The binder, a nanobody, covered a surface of loops, strands and helices on an HNH nuclease domain-containing protein from Burkholderiales, where a nonpolar patch lay among polar and charged side chains. All structures, and all verdicts on whether a mutation strengthened, weakened or preserved binding, were computed rather than measured.

Target sequence: MERGSGWMAKRERVALRHGYRCAACDRVLMPGAWECDHIVPREQGGSNAESNLQPLCKDPCHREKSAREAHQRAKG

Starting binder: QVQLVESGGGLVQAGGSLRLSCAASGFTFSSKTMYWYRQAPGKEREWVAAIYPPGDSTEYADSVKGRFTISRDNAKNTVYLQMNSLKPEDTAVYYCYVMSLRDYWGQGTQVTVSA

A model of the two together, with the target as the first chain:
Amino acid sequence: MERGSGWMAKRERVALRHGYRCAACDRVLMPGAWECDHIVPREQGGSNAESNLQPLCKDPCHREKSAREAHQRAKG
Amino acid sequence: QVQLVESGGGLVQAGGSLRLSCAASGFTFSSKTMYWYRQAPGKEREWVAAIYPPGDSTEYADSVKGRFTISRDNAKNTVYLQMNSLKPEDTAVYYCYVMSLRDYWGQGTQVTVSA
Repeated sequence: MERGSGWMAKRERVALRHGYRCAACDRVLMPGAWECDHIVPREQGGSNAESNLQPLCKDPCHREKSAREAHQRAKG
Repeated sequence: QVQLVESGGGLVQAGGSLRLSCAASGFTFSSKTMYWYRQAPGKEREWVAAIYPPGDSTEYADSVKGRFTISRDNAKNTVYLQMNSLKPEDTAVYYCYVMSLRDYWGQGTQVTVSA
């Protein structure tokens, strides 16, 4: 998991590239209420490069994507 | 309902070219970032290229930069991947991807590059 000031700068660049809107629902990204989401998850080999990142609101968009990914892992 | 349908894959000799297409429907195409990913046998799915709305900003993985070109035709709801100077390591299933309320992946199109 990437952390620290480098990650914060990266997540801001990703948000800016997406117009500070959630990639899923197009709502404006509210402070403290969005995640920098891996399009291909890290556990499936997804990179931390900005091109594999997209901004999603925490609830419901990121939560639902994470739930679908967890469900797919459980099914095999 | 969102659909993504890739086409244009096939078998090509090293140094050759292919053009992939991804026909999209069920969402406002011109407002969405479109991506190409690929997955080689025994490897994880990796990002290849992205094209940001309205279509004049693009990014490429280092391994394909200078050889591949992503483009879009918003009137046809189609994203393209022009692949030139193909190498055996480009052999993979190529997928298009969009996030529109939820994540959607196409079924993929096989590209095989023979030595």

Numbering ran sequentially along each chain, not by an antibody scheme. Initially, binder Y35, Y37, Y97 and W105 gathered around target I39, while binder M99 lay against target A23, A24, Q54, L56 and K65. Salt bridges joined binder K32, E59 and D103 to target D26, R17 and R68, respectively. Each mutant was made from the current lead, the best design up to that point.

## Mutant 1

With L to F at position 101 and D to E at position 103, the binder was predicted to bind more readily. Both L101 and F101 touched target C25 and made a backbone hydrogen bond with target A24. The longer E103 kept the salt bridge to target R68, rested on target K65 and was no longer close to target E69, which may have eased repulsion. Both mutations were carried forward.

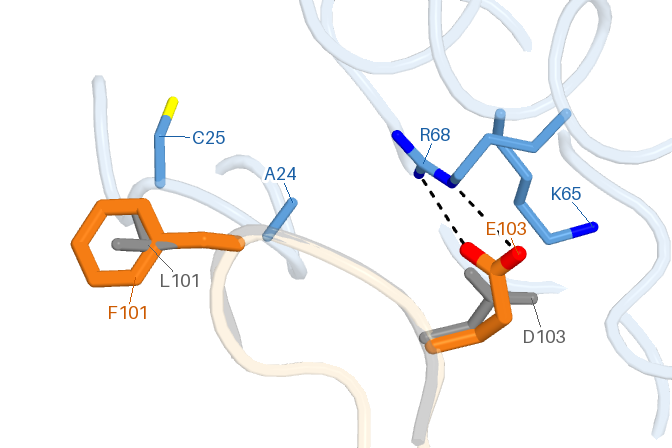
L to F at position 101 and D to E at position 103, with old side chains gray, new ones orange, and target A24, C25, K65 and R68 blue. Dashes in these pictures mark polar contacts in a single prediction; the text goes by what most predictions agree on, which may be fewer bonds.

## Mutant 2

The mutant with Y to S at position 52 and E to I at position 59 was expected to bind far less avidly than the current lead. Both original CDR2 residues had leaned on target R17, and E59 had paired with its charge. No reliable pose emerged, plausibly because the arginine lost its aromatic and acidic partners.

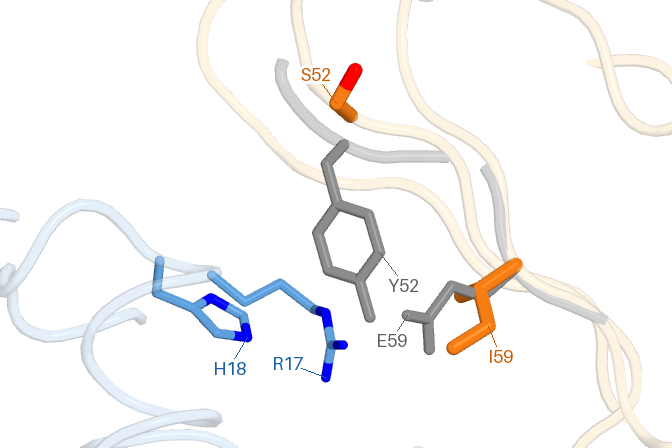
Y to S at position 52 and E to I at position 59, overlaid on the earlier pose beside target R17 and H18.

## Mutant 3

Carrying Y to Q at position 52 and E to K at position 59, the modelled complex appeared far less stable than the current lead. The binder could not be placed with confidence. Target R17 again lost the ring and the acid, and the lysine may have added repulsion.

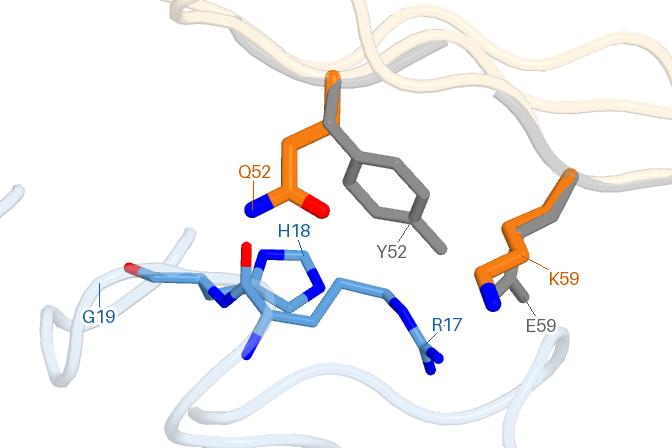
Y to Q at position 52 and E to K at position 59, overlaid on the earlier pose beside target R17, H18 and G19.

## Mutant 4

With Y to F at position 97 and M to G at position 99, the computed complex seemed much more loosely bound. Its arrangement was uncertain. Phenylalanine lacked the hydroxyl for Y97's hydrogen bond to target Q54, and glycine could not replace M99's broad packing around target A23 and L56. Either loss could have been responsible.

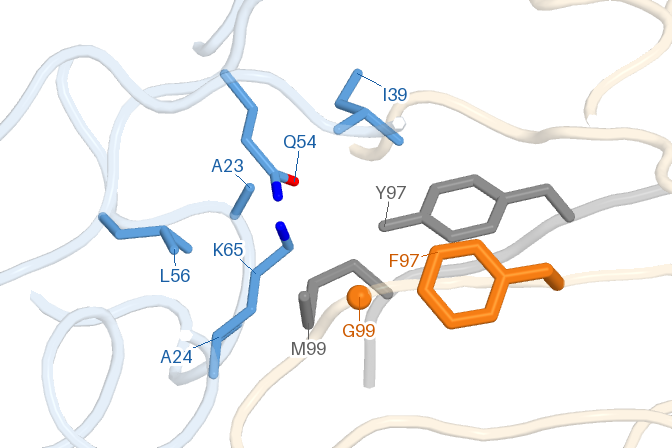
Y to F at position 97 and M to G at position 99, with target A23, A24, I39, Q54, L56 and K65.

## Mutant 5

For R to G at position 102 and E to Y at position 103, predicted binding was far worse. R102 had lain against target R68 despite their like charges, while E103 had formed a salt bridge with it. No dependable pose remained, perhaps because both the packing and the compensating charge were removed.

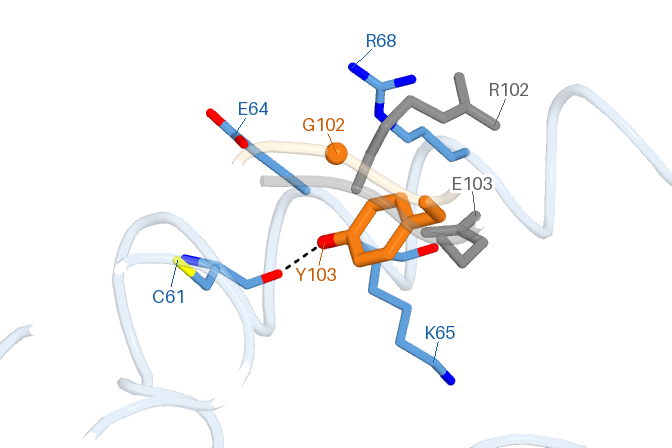
R to G at position 102 and E to Y at position 103, with target C61, E64, K65 and R68.

## Mutant 6

Changing Y to W at position 97 and F to H at position 101 sharply decreased predicted affinity. Y97 had touched target I39 while hydrogen bonding to target Q54, a fit that bulkier tryptophan may not have matched. Histidine also made the position beside target C25 more polar, but the new contacts could not be established.

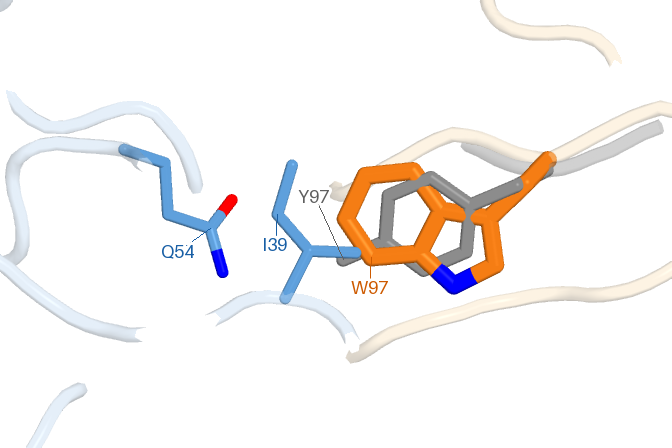
Y to W at position 97, with target I39 and Q54.

## Mutant 7

Given Y to F at position 35 and R to Q at position 102, the binder was predicted to bind much less readily. It found no convincing placement. Y35 had rested on target I39, and R102 on target R68. Since phenylalanine kept the ring, the missing hydroxyl or the missing arginine may have mattered.

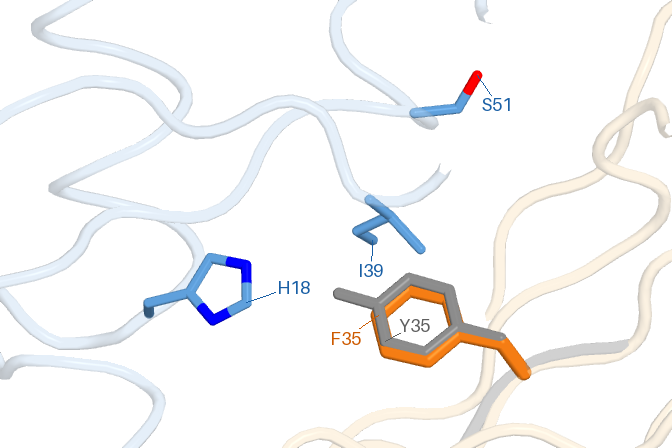
Y to F at position 35, overlaid on the earlier pose beside target H18, I39 and S51.

## Mutant 8

The mutant with S to N at position 100 and E to D at position 103 was expected to bind less avidly than the current lead. Position 100 only grazed target A24 either way. D103 kept the contacts with target K65 and R68 but again sat near target E69. As in mutant 1, this suggested that glutamate better avoided repulsion, although neither mutant isolated the effect.

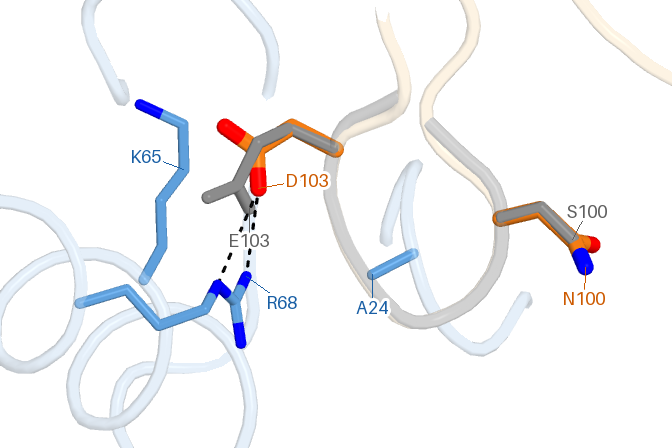
S to N at position 100 and E to D at position 103, with target A24, K65 and R68.

## Mutant 9

Carrying S to T at position 31 and T to S at position 33, the modelled complex appeared more stable than the current lead. Before and after, position 31 had no lasting target contact and position 33 only brushed target H18, so the contacts did not explain the gain. Both CDR1 mutations were kept.

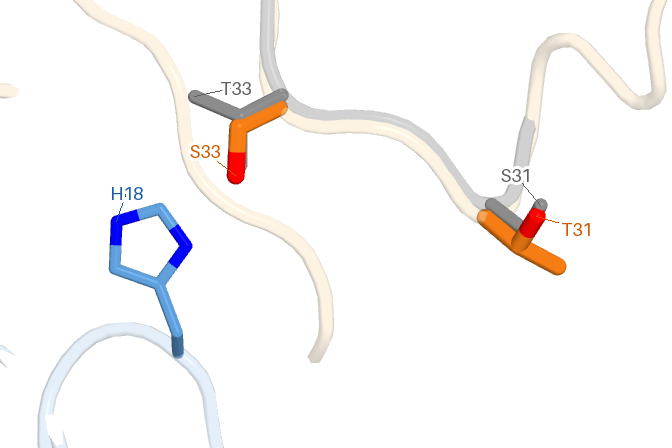
S to T at position 31 and T to S at position 33, with target H18.

## Mutant 10

With K to R at position 32 and S to D at position 33, the computed complex seemed far more loosely bound. In the current lead, K32 hydrogen bonded to the backbone of target A23 and A24. R32 gave up the A24 bond and formed a salt bridge with target D26, while D33 hydrogen bonded to target H18. Elsewhere, binder Y52 lost its packing on target H18, as did binder M99 on target L56. The new polar contacts apparently did not repay these losses.

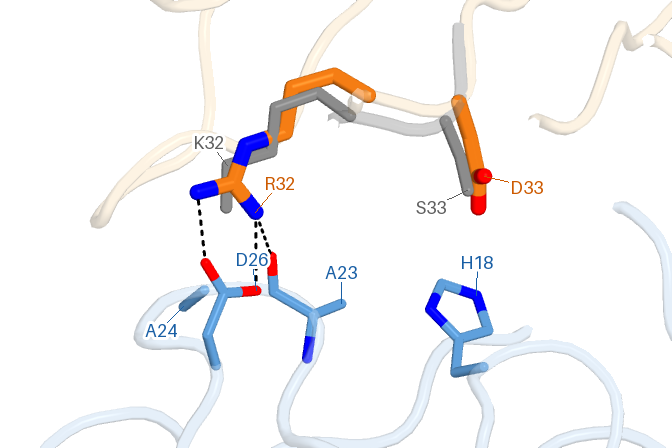
K to R at position 32 and S to D at position 33, with target H18, A23, A24 and D26.

## Mutant 11

For P to R at position 53 and S to V at position 57, predicted binding was better. Neither old residue had held a steady target contact in the current lead. V57 made none either, and R53 only skimmed target R17 and H18. However, binder P54 now settled against target H18 and G19, so replacing the adjacent proline may have let CDR2 adjust. This mutant became the current lead.

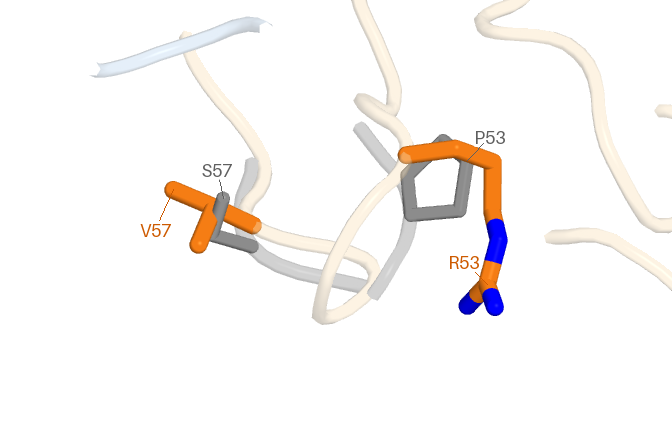
P to R at position 53 and S to V at position 57, with no target residue near enough to draw.

## Mutant 12

Changing Y to V at position 97 and M to H at position 99 greatly decreased predicted affinity. No trustworthy pose resulted. Valine was probably too short to replace Y97 at target I39 and Q54, and a rigid, polar histidine may have fitted poorly where methionine had lain along target A23, A24 and L56.

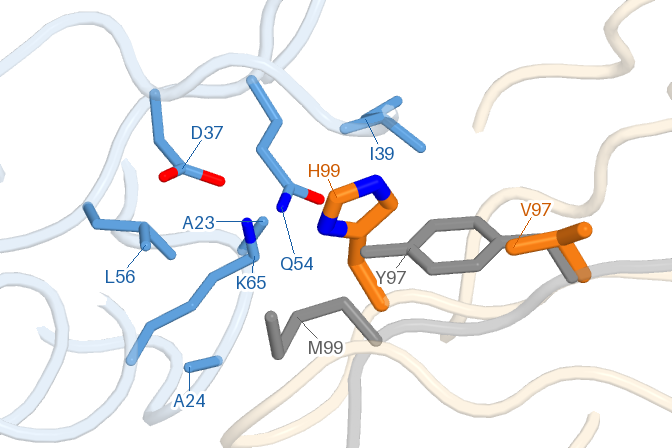
Y to V at position 97 and M to H at position 99, overlaid on the earlier pose beside target A23, A24, I39, Q54 and L56.

## Mutant 13

Given Y to W at position 35 and M to D at position 99, the binder was predicted to bind far less readily. Its placement was unresolved. Tryptophan may have crowded Y35's former partner, target I39, while aspartate would have brought a charge into M99's largely nonpolar seat.

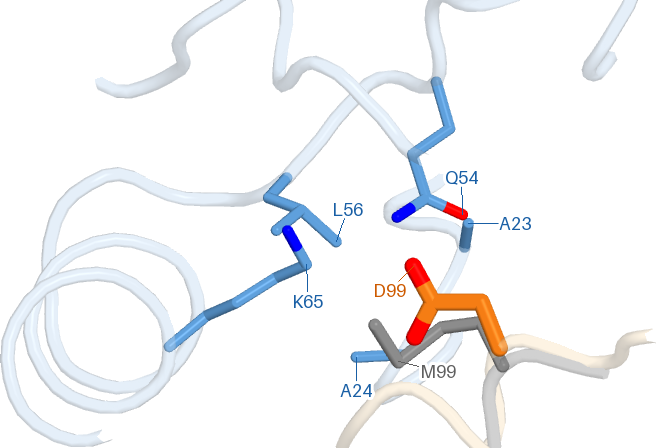
M to D at position 99, overlaid on the earlier pose beside target A23, A24, Q54, L56 and K65.

## Mutant 14

The mutant with Y to L at position 35 and R to V at position 102 was expected to bind much less avidly than the current lead. It had no well-defined pose. Smaller aliphatic side chains apparently could not jointly stand in for the tyrosine on target I39 and the arginine on target R68.

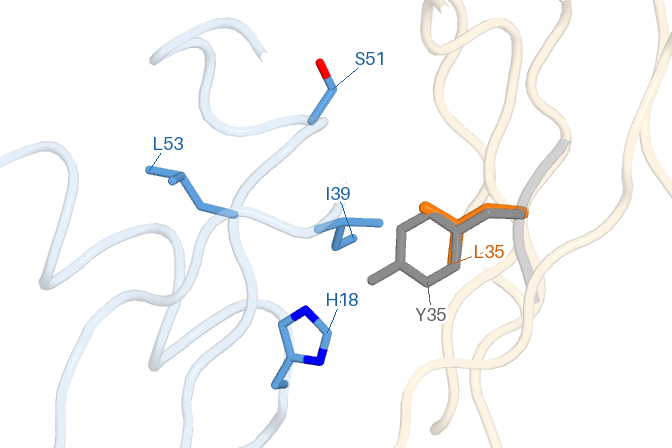
Y to L at position 35, overlaid on the earlier pose beside target H18, I39, S51 and L53.

## Mutant 15

Carrying Y to D at position 35 and Y to W at position 97, the modelled complex appeared far less stable than the current lead. Both tyrosines had pressed on target I39. The new geometry was uncertain, but an acid and a larger ring plausibly spoiled that packing and the hydrogen bond to target Q54.

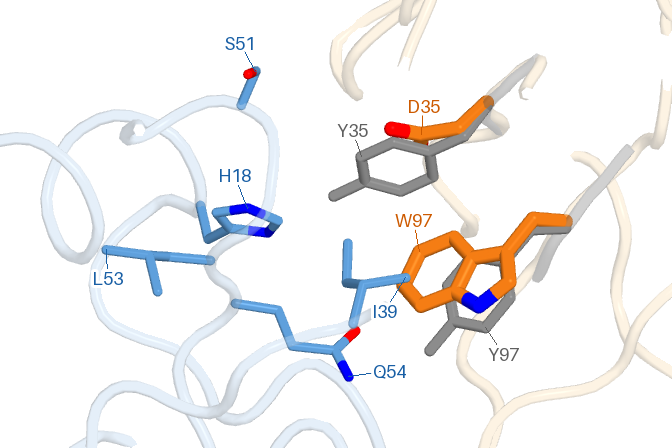
Y to D at position 35 and Y to W at position 97, overlaid on the earlier pose beside target H18, I39, S51, L53 and Q54.

## Mutant 16

With Y to R at position 35 and S to Q at position 100, the computed complex seemed much more loosely bound. No clear binding mode emerged. S100 had scarcely reached target A24, so trading the ring on target I39 for a charged side chain was the likelier cause, though it was not tested alone.

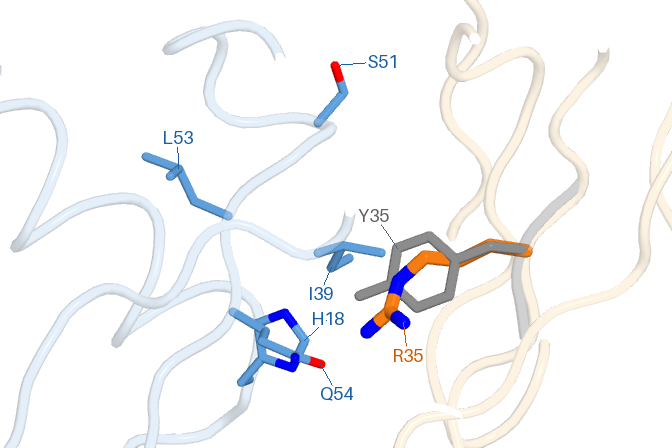
Y to R at position 35, overlaid on the earlier pose beside target H18, I39, S51, L53 and Q54.

## Mutant 17

For Y to K at position 52 and E to Y at position 103, predicted binding was far worse. Y52 had covered target R17 and H18, and E103 had engaged target K65 and R68. The mutant could not be positioned reliably, perhaps because it put a positive charge beside one target arginine and removed the acid from the other.

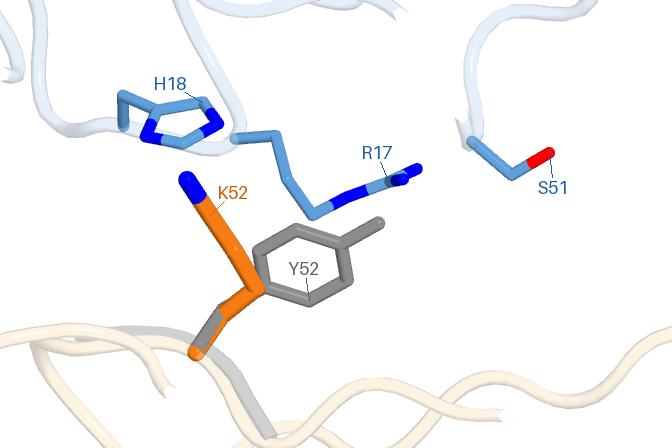
Y to K at position 52, overlaid on the earlier pose beside target R17, H18 and S51.

## The resulting design

Mutant 11 was the best overall and was predicted to bind far better than the starting binder, with a confidently modelled interface. It differed from the start in carrying T31, S33, R53, V57, F101 and E103.

Final binder: QVQLVESGGGLVQAGGSLRLSCAASGFTFSTKSMYWYRQAPGKEREWVAAIYRPGDVTEYADSVKGRFTISRDNAKNTVYLQMNSLKPEDTAVYYCYVMSFREYWGQGTQVTVSA

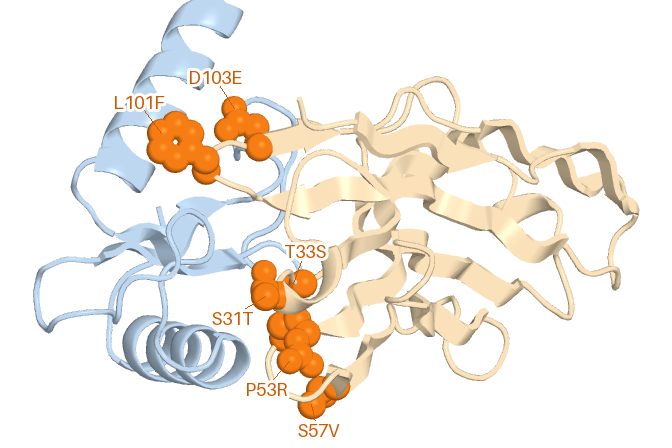
The whole final complex, with the target pale blue, the binder pale orange and side chains that differ from the start as orange spheres.

## What the target wanted

The predictions favored aromatic binder residues around target I39: Y35, Y37, Y97 and W105, with Y37 and Y97 also hydrogen bonding to target N52 and Q54, respectively. Framework Y37 and W105 were never varied, so their role rested on contacts alone. Nearby, the preferred designs laid a flexible, nonpolar M99 across target A23, A24 and L56, and held the target backbone through binder K32 and the main chain at position 101.

Each target arginine was best served by an acid and a packing partner: binder E59 and Y52 for R17, and binder E103 and R102 for R68. Glutamate appeared preferable to aspartate at position 103, and binder P54 added packing on target H18 and G19.

Because mutations came in pairs, these individual preferences remained inferences. Predicted gains came from conservative or peripheral mutations. The changes to avoid were replacing the interface tyrosines or M99, removing the acids facing the arginines, putting charge against the nonpolar patch, and adding polar contacts at the expense of existing packing.